# Mutating a nanobody against hydroxyacid-oxoacid transhydrogenase

The starting design was a 121-residue nanobody that lay across a helical face of hydroxyacid-oxoacid transhydrogenase from Enterobacterales, touching it with framework as well as CDR loops. All structures and judgments of binding here came from computation, with nothing measured experimentally.

Target sequence, possibly one domain of the protein: MSGSGAVAKLNEKKEREAVTLVALYVAWKERFAVPVAAELVAREQPEHLREYFWVRLEHYRLVSAQFPDKNAPEYARKEDEIKK

Starting nanobody: QVQLQESGGGLVQPGGSLRLSCAASGFTFSSNIMYWVRQAPEKGLEWVSTISDDGTTKYYKESVKGRFTVSRDNAKNTLYLQMNSLKPEDAAQYYCATVGYDSSGELEAYRGQGTQVTVSS

Predicted structure:
């Protein structure tokens, strides 16, 4: 019973993990007033996971709002480039 | 190629300690915010800790605050999580993670394969 359902379920789990991490990143950038366009980020998520992205983002917005931090210079770095 | 590799997990008794490590390569580690996240069986991914790129600002999930300490050594491209006073509810697969833009301008999430933490008497 090596069904395509099992592979699709595993792929969806990995997609939800990635969406959760992206939402976490957006919430922290917003908290520290680093420019990020949540709406554009949402459009880049798989269509079937956009509602899930917003749910996770709202959660992390609430989490990050509880911290008494200010705009930290290290979070205001211009380039979030992974390469190199 | 971005690579993240966690290590240091294992089996401990309640109250015990573990130190997790995350070896990073393929990107400029010192320019990226790092996260620890974890996942228990049949649960979603749970945020544990965030550390700023220079390591001076650290945040923790409330239930681990005071017990876990995140740190980084940017000269060694390594992220750490010191876990003290471990509880059964801390048992999970632990991942280090980062998020950033790839060369095509798309925002991507990266994590390693994880390291298992098991807490049992």
């Amino acid at each position: 019973m090596s069904g395509s359902g099992a592979v699709a379920k595993l792929n969806e789990k990995k997609e939800r993990e990635a969406v959760t991490l992206v939402a976490l990143y957006v919430a922290w950038k917003e908290r520290f007033a680093v420019p990020v366009a949540a709406e554009l980020v949402a459009r880049e998520q798989p269509e079937h996971l956009r509602e899930y992205f917003w749910v996770r983002l709202e959660h992390y917005r609430l989490v990050s709002a509880q911290f008494p931090d200010k705009n930290a210079p290290e979070y205001a770095r211009k380039e979030d480039e992974i390469k190199k | 190629q971005v690579q993240l590799q966690e290590s240091g997990g294992g089996l401990v008794q309640p109250g015990g300690s573990l130190r997790l490590s995350c070896a990073a390569s393929g990107f400029t580690f010192s320019s990226n915010i790092m996260y620890w996240v974890r996942q228990a069986p049949e649960k979603g991914l749970e945020w544990v800790s965030t550390i700023s790129d220079d390591g001076t600002t650290k945040y923790y999930k409330e239930s681990v605050k005071g017990r876990f300490t995140v740190s980084r050594d940017n000269a060694k491209n390594t992220l750490y999580l010191q876990m003290n006073s471990l509880k059964p509810e801390d048992a999970a697969q632990y991942y280090c993670a980062t998020v950033g833009y790839d060369s095509s301008g798309e925002l991507e999430a990266y994590r390693g394969q994880g390291t298992q933490v098991t807490v049992s008497s």

Numbering is sequential along each chain and follows no antibody scheme. The binder's V37, L45, A97, V99 and A109 gathered around target L21, while its W47 and Y59 met an aromatic patch that included target W28 and F67. Binder L107 rested on target Y25 and V41, and binder V2, F27 and Y110 packed against target I82. Among the polar links, binder Q39 hydrogen-bonded to target K13, and binder R111 formed a salt bridge with target E17.

Each candidate was made by mutating the reference, meaning the best nanobody so far, and was judged against it.

## Candidate 1: N32H and L107I

N32H in CDR1 with L107I in CDR3 left predicted binding essentially unchanged. Histidine packed against target I82, which asparagine had only grazed. Isoleucine kept leucine's contacts with target Y25 and V41, adding V22 and a backbone hydrogen bond to E44. These extra contacts brought no computed advantage, so the starting design remained the reference.

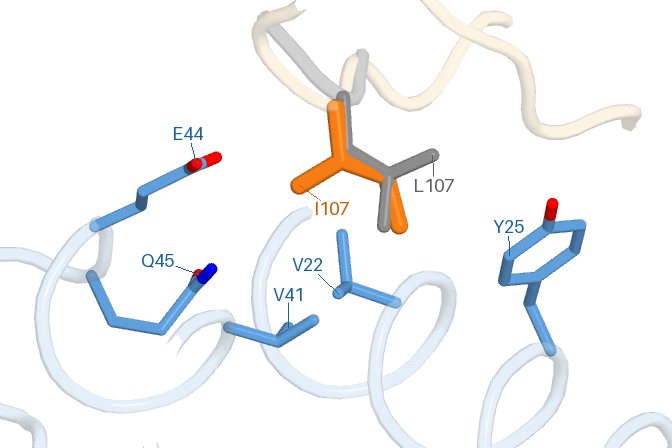
L107I beside target V22, Y25, V41 and E44, with the old side chain gray, the new one orange and target residues blue. Here and below, any dashes link polar atoms that lie close in one sampled model; some don't hold up in repeat predictions, and the text doesn't count them.

## Candidate 2: N32Y and Y101I

Pairing N32Y with Y101I was predicted to impair binding. Binder N32 had lightly touched target D80, E81 and I82, and Y101 in CDR3 had shared a backbone hydrogen bond with I82. The candidate could not be placed reliably, leaving the cause unclear, and it was dropped.

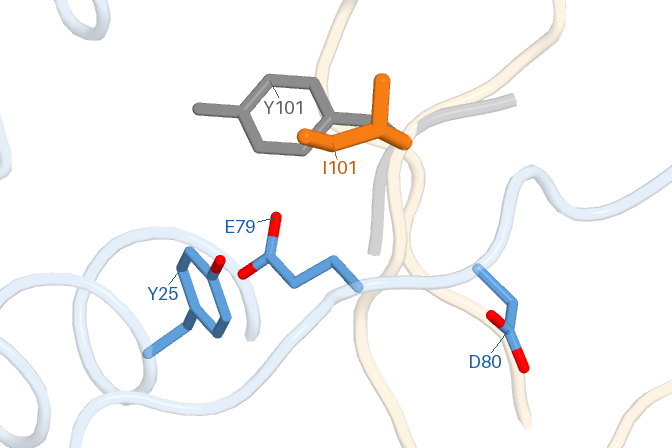
Y101I with target Y25, E79 and D80.

## Candidate 3: G26M and V99W

G26M with V99W was inferior by the score and was set aside. G26 in CDR1 had no lasting target contact, whereas V99 in CDR3 sat against target L21 and Y25. Tryptophan may have been too large for that space, but this is an inference from a double mutant with an uncertain pose.

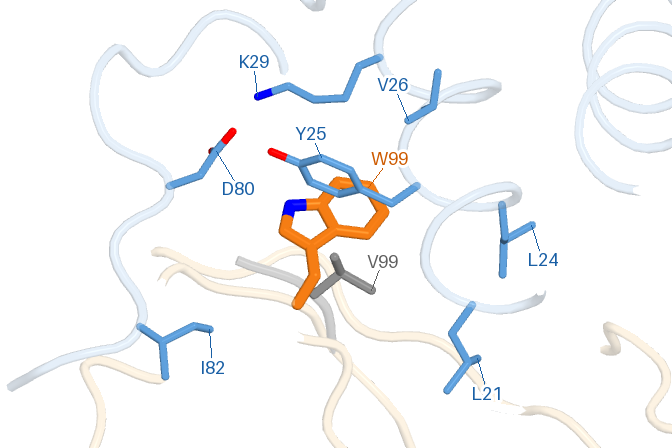
V99W laid onto the reference pose, near target L21, L24, Y25 and K29.

## Candidate 4: Y35R and Y110A

The combination of Y35R and Y110A was computed to be unfavorable. The binder lost rings that had lain against target L24 and I82, respectively. Arginine would bring charge beside a leucine, and alanine would offer little packing surface. No dependable pose emerged to support either explanation, and the reference stood.

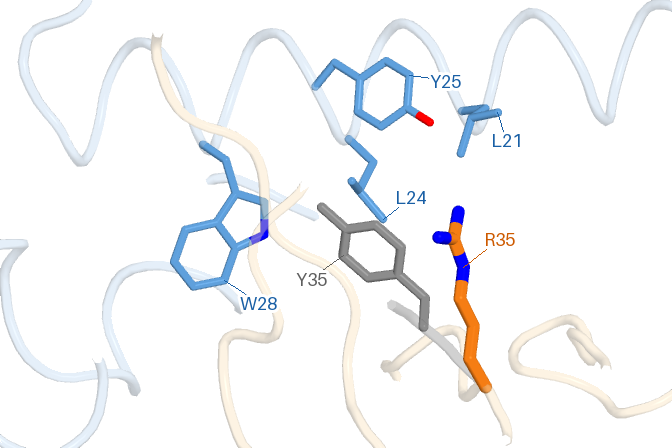
Y35R among target L21, L24, Y25 and W28.

## Candidate 5: S52Y and L107V

With S52Y and L107V, the nanobody was expected to be a weaker binder. S52 in CDR2 had just brushed target Y75, and binder L107 had covered target Y25 and V41. Tyrosine might have crowded the first site, or valine fallen short at the second, but the modelled placement was too doubtful to tell. Neither was kept.

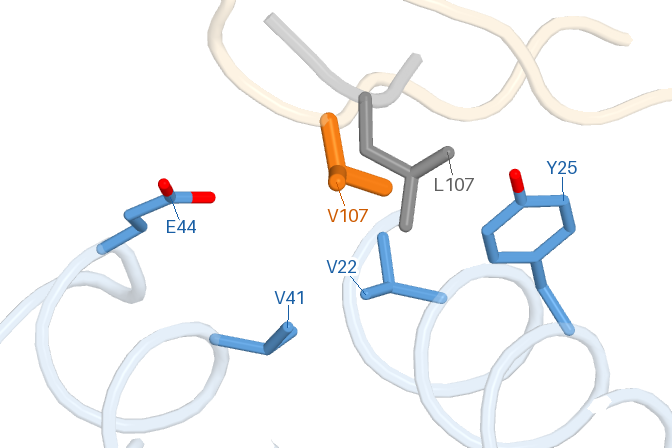
L107V near target V22, Y25, V41 and E44.

## Candidate 6: G26V and V99F

The candidate carrying G26V and V99F was predicted to bind far more weakly and was discarded. Its position on the target was unresolved. Once again an aromatic ring had replaced the compact valine beside target L21 and Y25, suggesting crowding, although losing the flexible binder G26 could also have mattered both times.

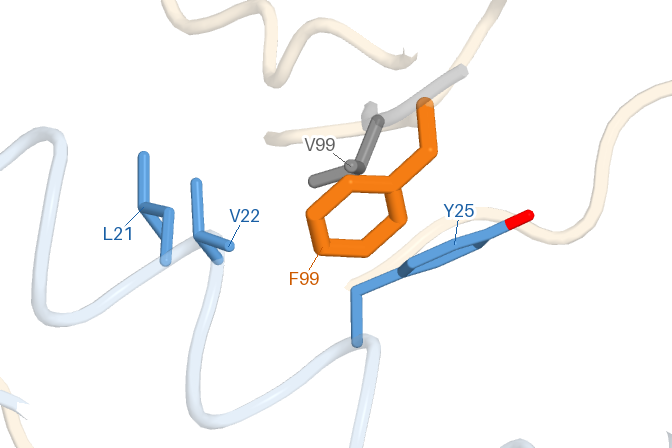
V99F beside target L21, V22 and Y25.

## Candidate 7: I33S and Y101I

I33S with Y101I was computed to be neutral, so the reference stayed. Serine gave up the packing of binder I33 against target Y75, and I101 lacked the backbone hydrogen bond to target I82. Binder L107 meanwhile gained a backbone hydrogen bond to target E44. The lost contacts were apparently dispensable or compensated.

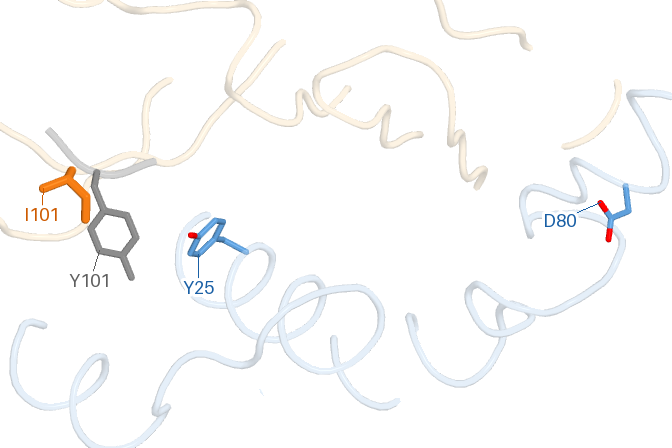
Y101I with target Y25 and D80.

## Candidate 8: G100N and Y110V

The CDR3 mutations G100N and Y110V scored about level with the reference and were not retained. Binder G100 had skimmed target D80 and I82, and Y110 had leaned on I82; neither replacement held a steady contact. The pose shifted, separating binder V99 from target L21, while binder Y59 hydrogen-bonded to the backbone of target P68 and binder E106 met target E44. Gains and losses may have cancelled.

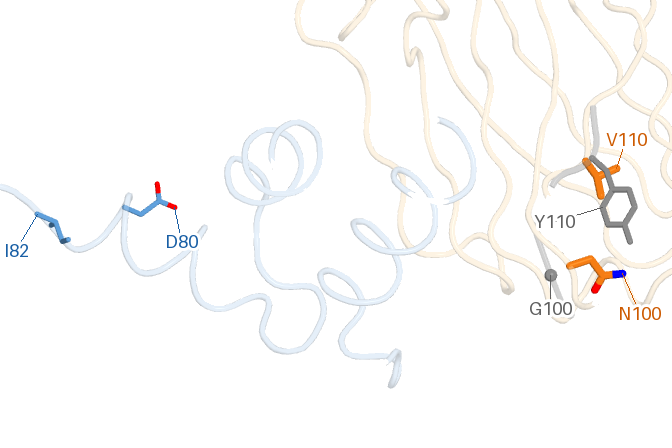
Y110V and G100N with target D80 and I82.

## Candidate 9: V99P

V99P alone was predicted to impair binding and was rejected. Valine had packed against target L21 and Y25, but the proline variant yielded no trustworthy pose. Proline is about as small as valine, yet it restricts the backbone and removes an amide hydrogen. The position therefore seemed sensitive to shape or backbone geometry.

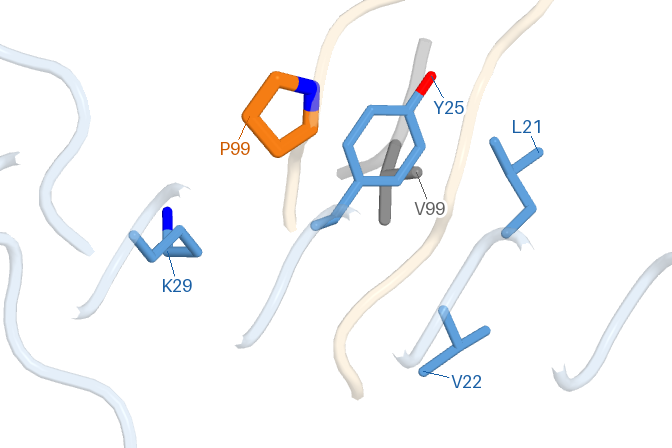
V99P near target L21, V22, Y25 and K29.

## Candidate 10: D53I and Y59W

D53I and Y59W, both in CDR2, were predicted to improve binding greatly. Binder D53 had lacked a steady partner, whereas isoleucine packed against target E74. Tryptophan kept tyrosine's contacts with target W28, F32 and F67 but let go of Y75. Removing a negative charge near a glutamate and laying a broader ring on the aromatic patch could both have helped. This candidate became the reference.

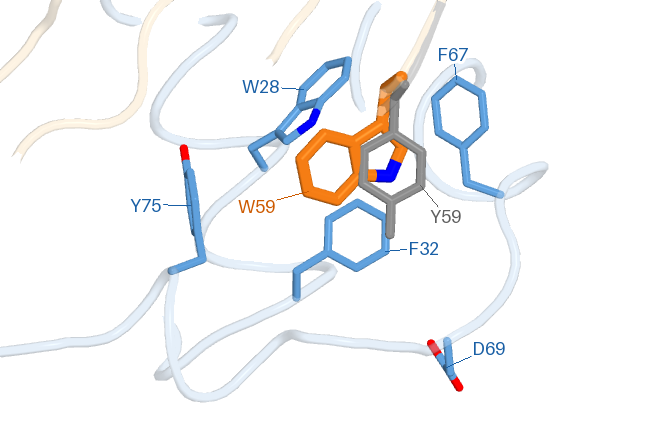
Y59W among target W28, F32, F67 and Y75.

## Candidate 11: S31V and A97P

Adding S31V and A97P was computed to be unfavorable, and neither was carried forward. Valine lost serine's faint contact with target D80, while proline still touched target L21 as alanine had. The pose moved, however. Binder Q39 gained a hydrogen bond to target E17, but binder F27 left target I82, V99 left target L21, and Y101 lost its backbone hydrogen bond to target D80. Proline may have distorted the base of CDR3, though it was not tested alone.

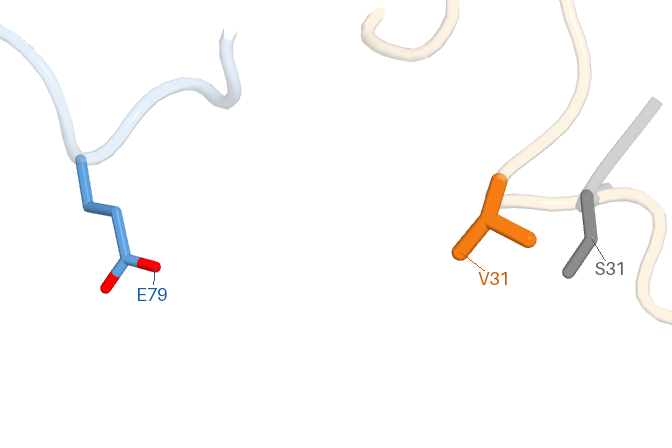
S31V with target E79.

## Candidate 12: S31E and W59Y

S31E with the reversion W59Y proved inferior by the score. Glutamate found no stable partner where serine had brushed target D80. Tyrosine kept target F32 and F67 but exchanged W28 for Y75. Either the smaller ring or the added charge near an acidic stretch could have been responsible, and the reference kept W59.

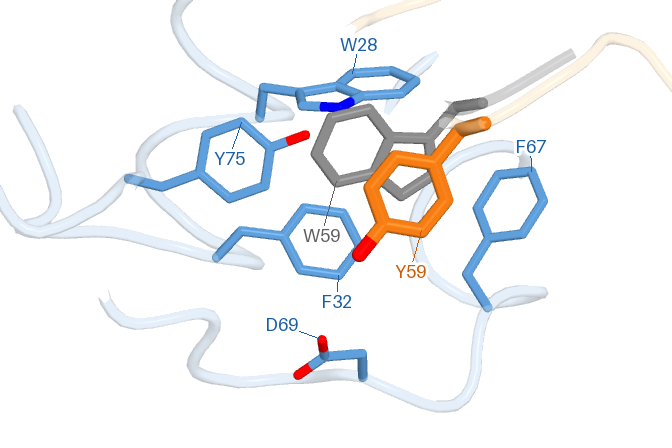
W59Y beside target W28, F32, F67 and Y75.

## Candidate 13: V99M and G100Y

A much weaker binder was expected from V99M with G100Y, and the pair was discarded. Binder V99 had rested on the target helix bearing L21 and Y25, with G100 just reaching target D80 and I82. Enlarging both may have overfilled the space, although no credible pose was available to confirm it.

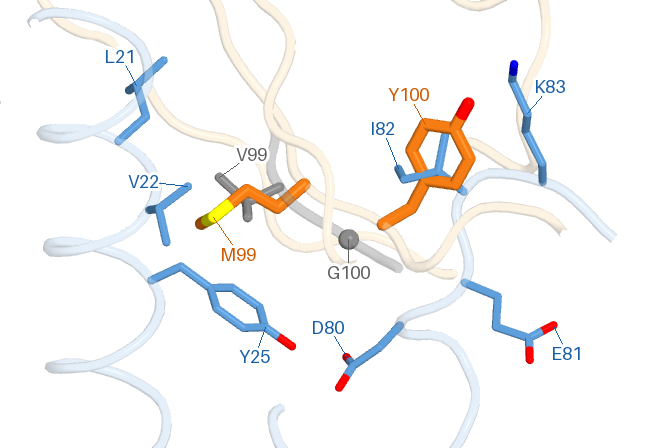
V99M and G100Y laid onto the reference pose, near target L21, Y25, D80 and I82.

## Candidate 14: S31T

S31T made no appreciable difference to predicted binding and was not adopted. Threonine lost serine's marginal contact with target D80, which suggested that this contact contributed little.

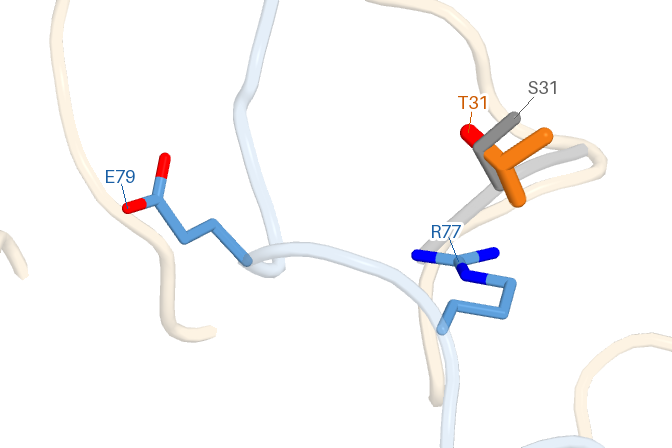
S31T with target R77 and E79.

## Candidate 15: S31N and D54E

The nanobody with S31N and D54E was predicted to bind more tightly and became the reference. Asparagine grazed target E79 as well as D80, a small change from serine. Binder D54 had sat close to the like charge of target E74, whereas E54 had no steady contact. The longer side chain may have let the charge move away, though the two mutations were not separated.

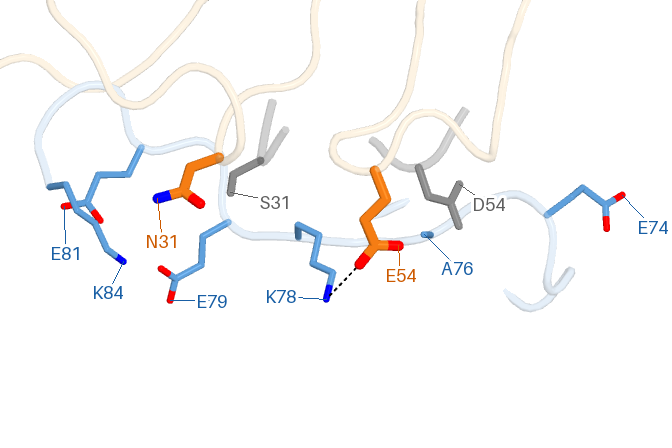
S31N and D54E with target E74, K78, E79 and E81.

## Candidate 16: G100D

G100D was superior by the score and was carried into the reference. Glycine had skimmed target D80 and I82; aspartate instead lightly touched target K84. The pose shifted, so that binder Y35 reached target W28 and binder T56 hydrogen-bonded to target E81. In exchange, binder F27 and Y110 left target I82, V99 left target V22, and E106 approached the like charge of target E44. Attraction to the lysine may have contributed, but so faint a contact suggested that the repositioning mattered too.

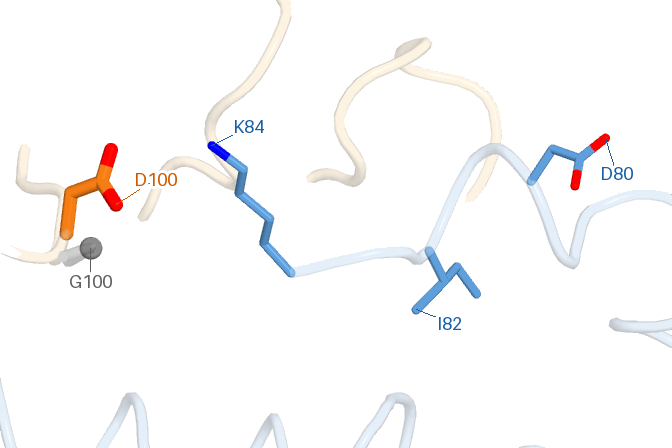
G100D near target D80, I82 and K84.

## Candidate 17: N31A and L107T

Predicted binding held steady with N31A and L107T, leaving the reference in place. Alanine traded a glancing contact with target K84 for similar ones with I82 and K83. Threonine kept target V22 and Y25, lost V41, and hydrogen-bonded to E44 through both backbone and side chain. Elsewhere, binder I33 and I53 met target E79 and binder E106 escaped target E44, but binder T56 and V99 lost target E81 and L21, respectively. The exchanges seemed to balance.

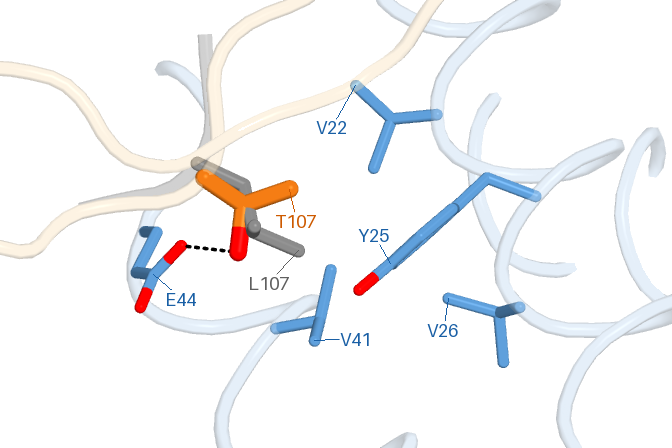
L107T beside target V22, Y25, V41 and E44.

## Candidate 18: W59Y

On its own, W59Y was computed to be strongly unfavorable, so tryptophan stayed. Tyrosine touched the same target residues, W28, F32 and F67, while binder T56 lost its hydrogen bond to target E81. Those contacts only partly explained so large an effect. The broader indole probably covered the patch more fully and may have helped position CDR2.

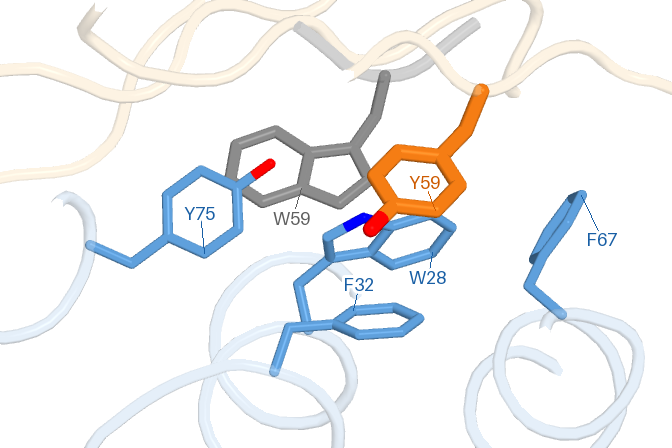
W59Y among target W28, F32, F67 and Y75.

## The final design and what the target wants

The best design was candidate 16, which carried S31N, D53I, D54E, Y59W and G100D. It was predicted to bind far more tightly than the start, and its interface was modelled with confidence.

Final nanobody: QVQLQESGGGLVQPGGSLRLSCAASGFTFSNNIMYWVRQAPEKGLEWVSTISIEGTTKWYKESVKGRFTVSRDNAKNTLYLQMNSLKPEDAAQYYCATVDYDSSGELEAYRGQGTQVTVSS

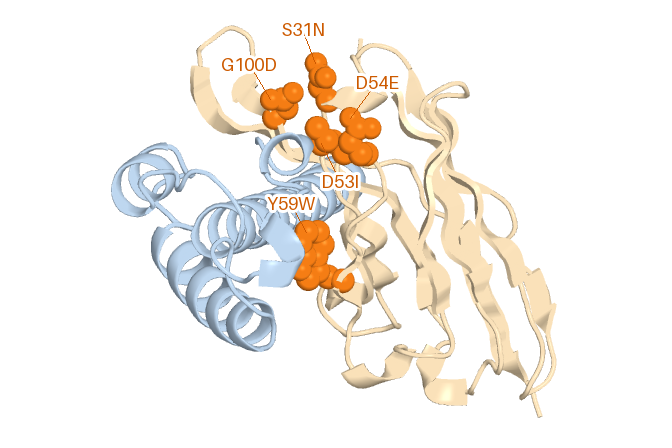
The final complex, with the target pale blue, the binder pale orange and side chains that differ from the start as orange spheres.

The predictions favored a hydrophobic core with polar edges. Binder V37, L45, A97, V99 and A109 supplied aliphatic surface around target L21, while binder Y35, W47 and W59 brought rings to the patch around target W28. Tryptophan over tyrosine at position 59 was the clearest preference. The framework contacts, including the polar links from binder Q39 and R111 to target E17, were never tested by mutation.

Toward the target's charged C-terminal stretch, the predictions favored aspartate at binder position 100, along with hydrophobic I53, polar N31 and the longer acid E54, although those three arrived in double mutants. In the final pose, binder I53, E54 and T56 met target E81, and binder T56 and T57 hydrogen-bonded to target K78. Packing against target I82 appeared dispensable, and binder position 107 tolerated isoleucine or threonine in the pairs tried.

The predictions argued against replacing binder V99, since every candidate that did so fared worse, though only proline was tested alone. With less certainty, they also discouraged proline at position 97 and arginine at position 35. They favored keeping a compact valine against target L21 and Y25, and a broad tryptophan against target W28, F32 and F67.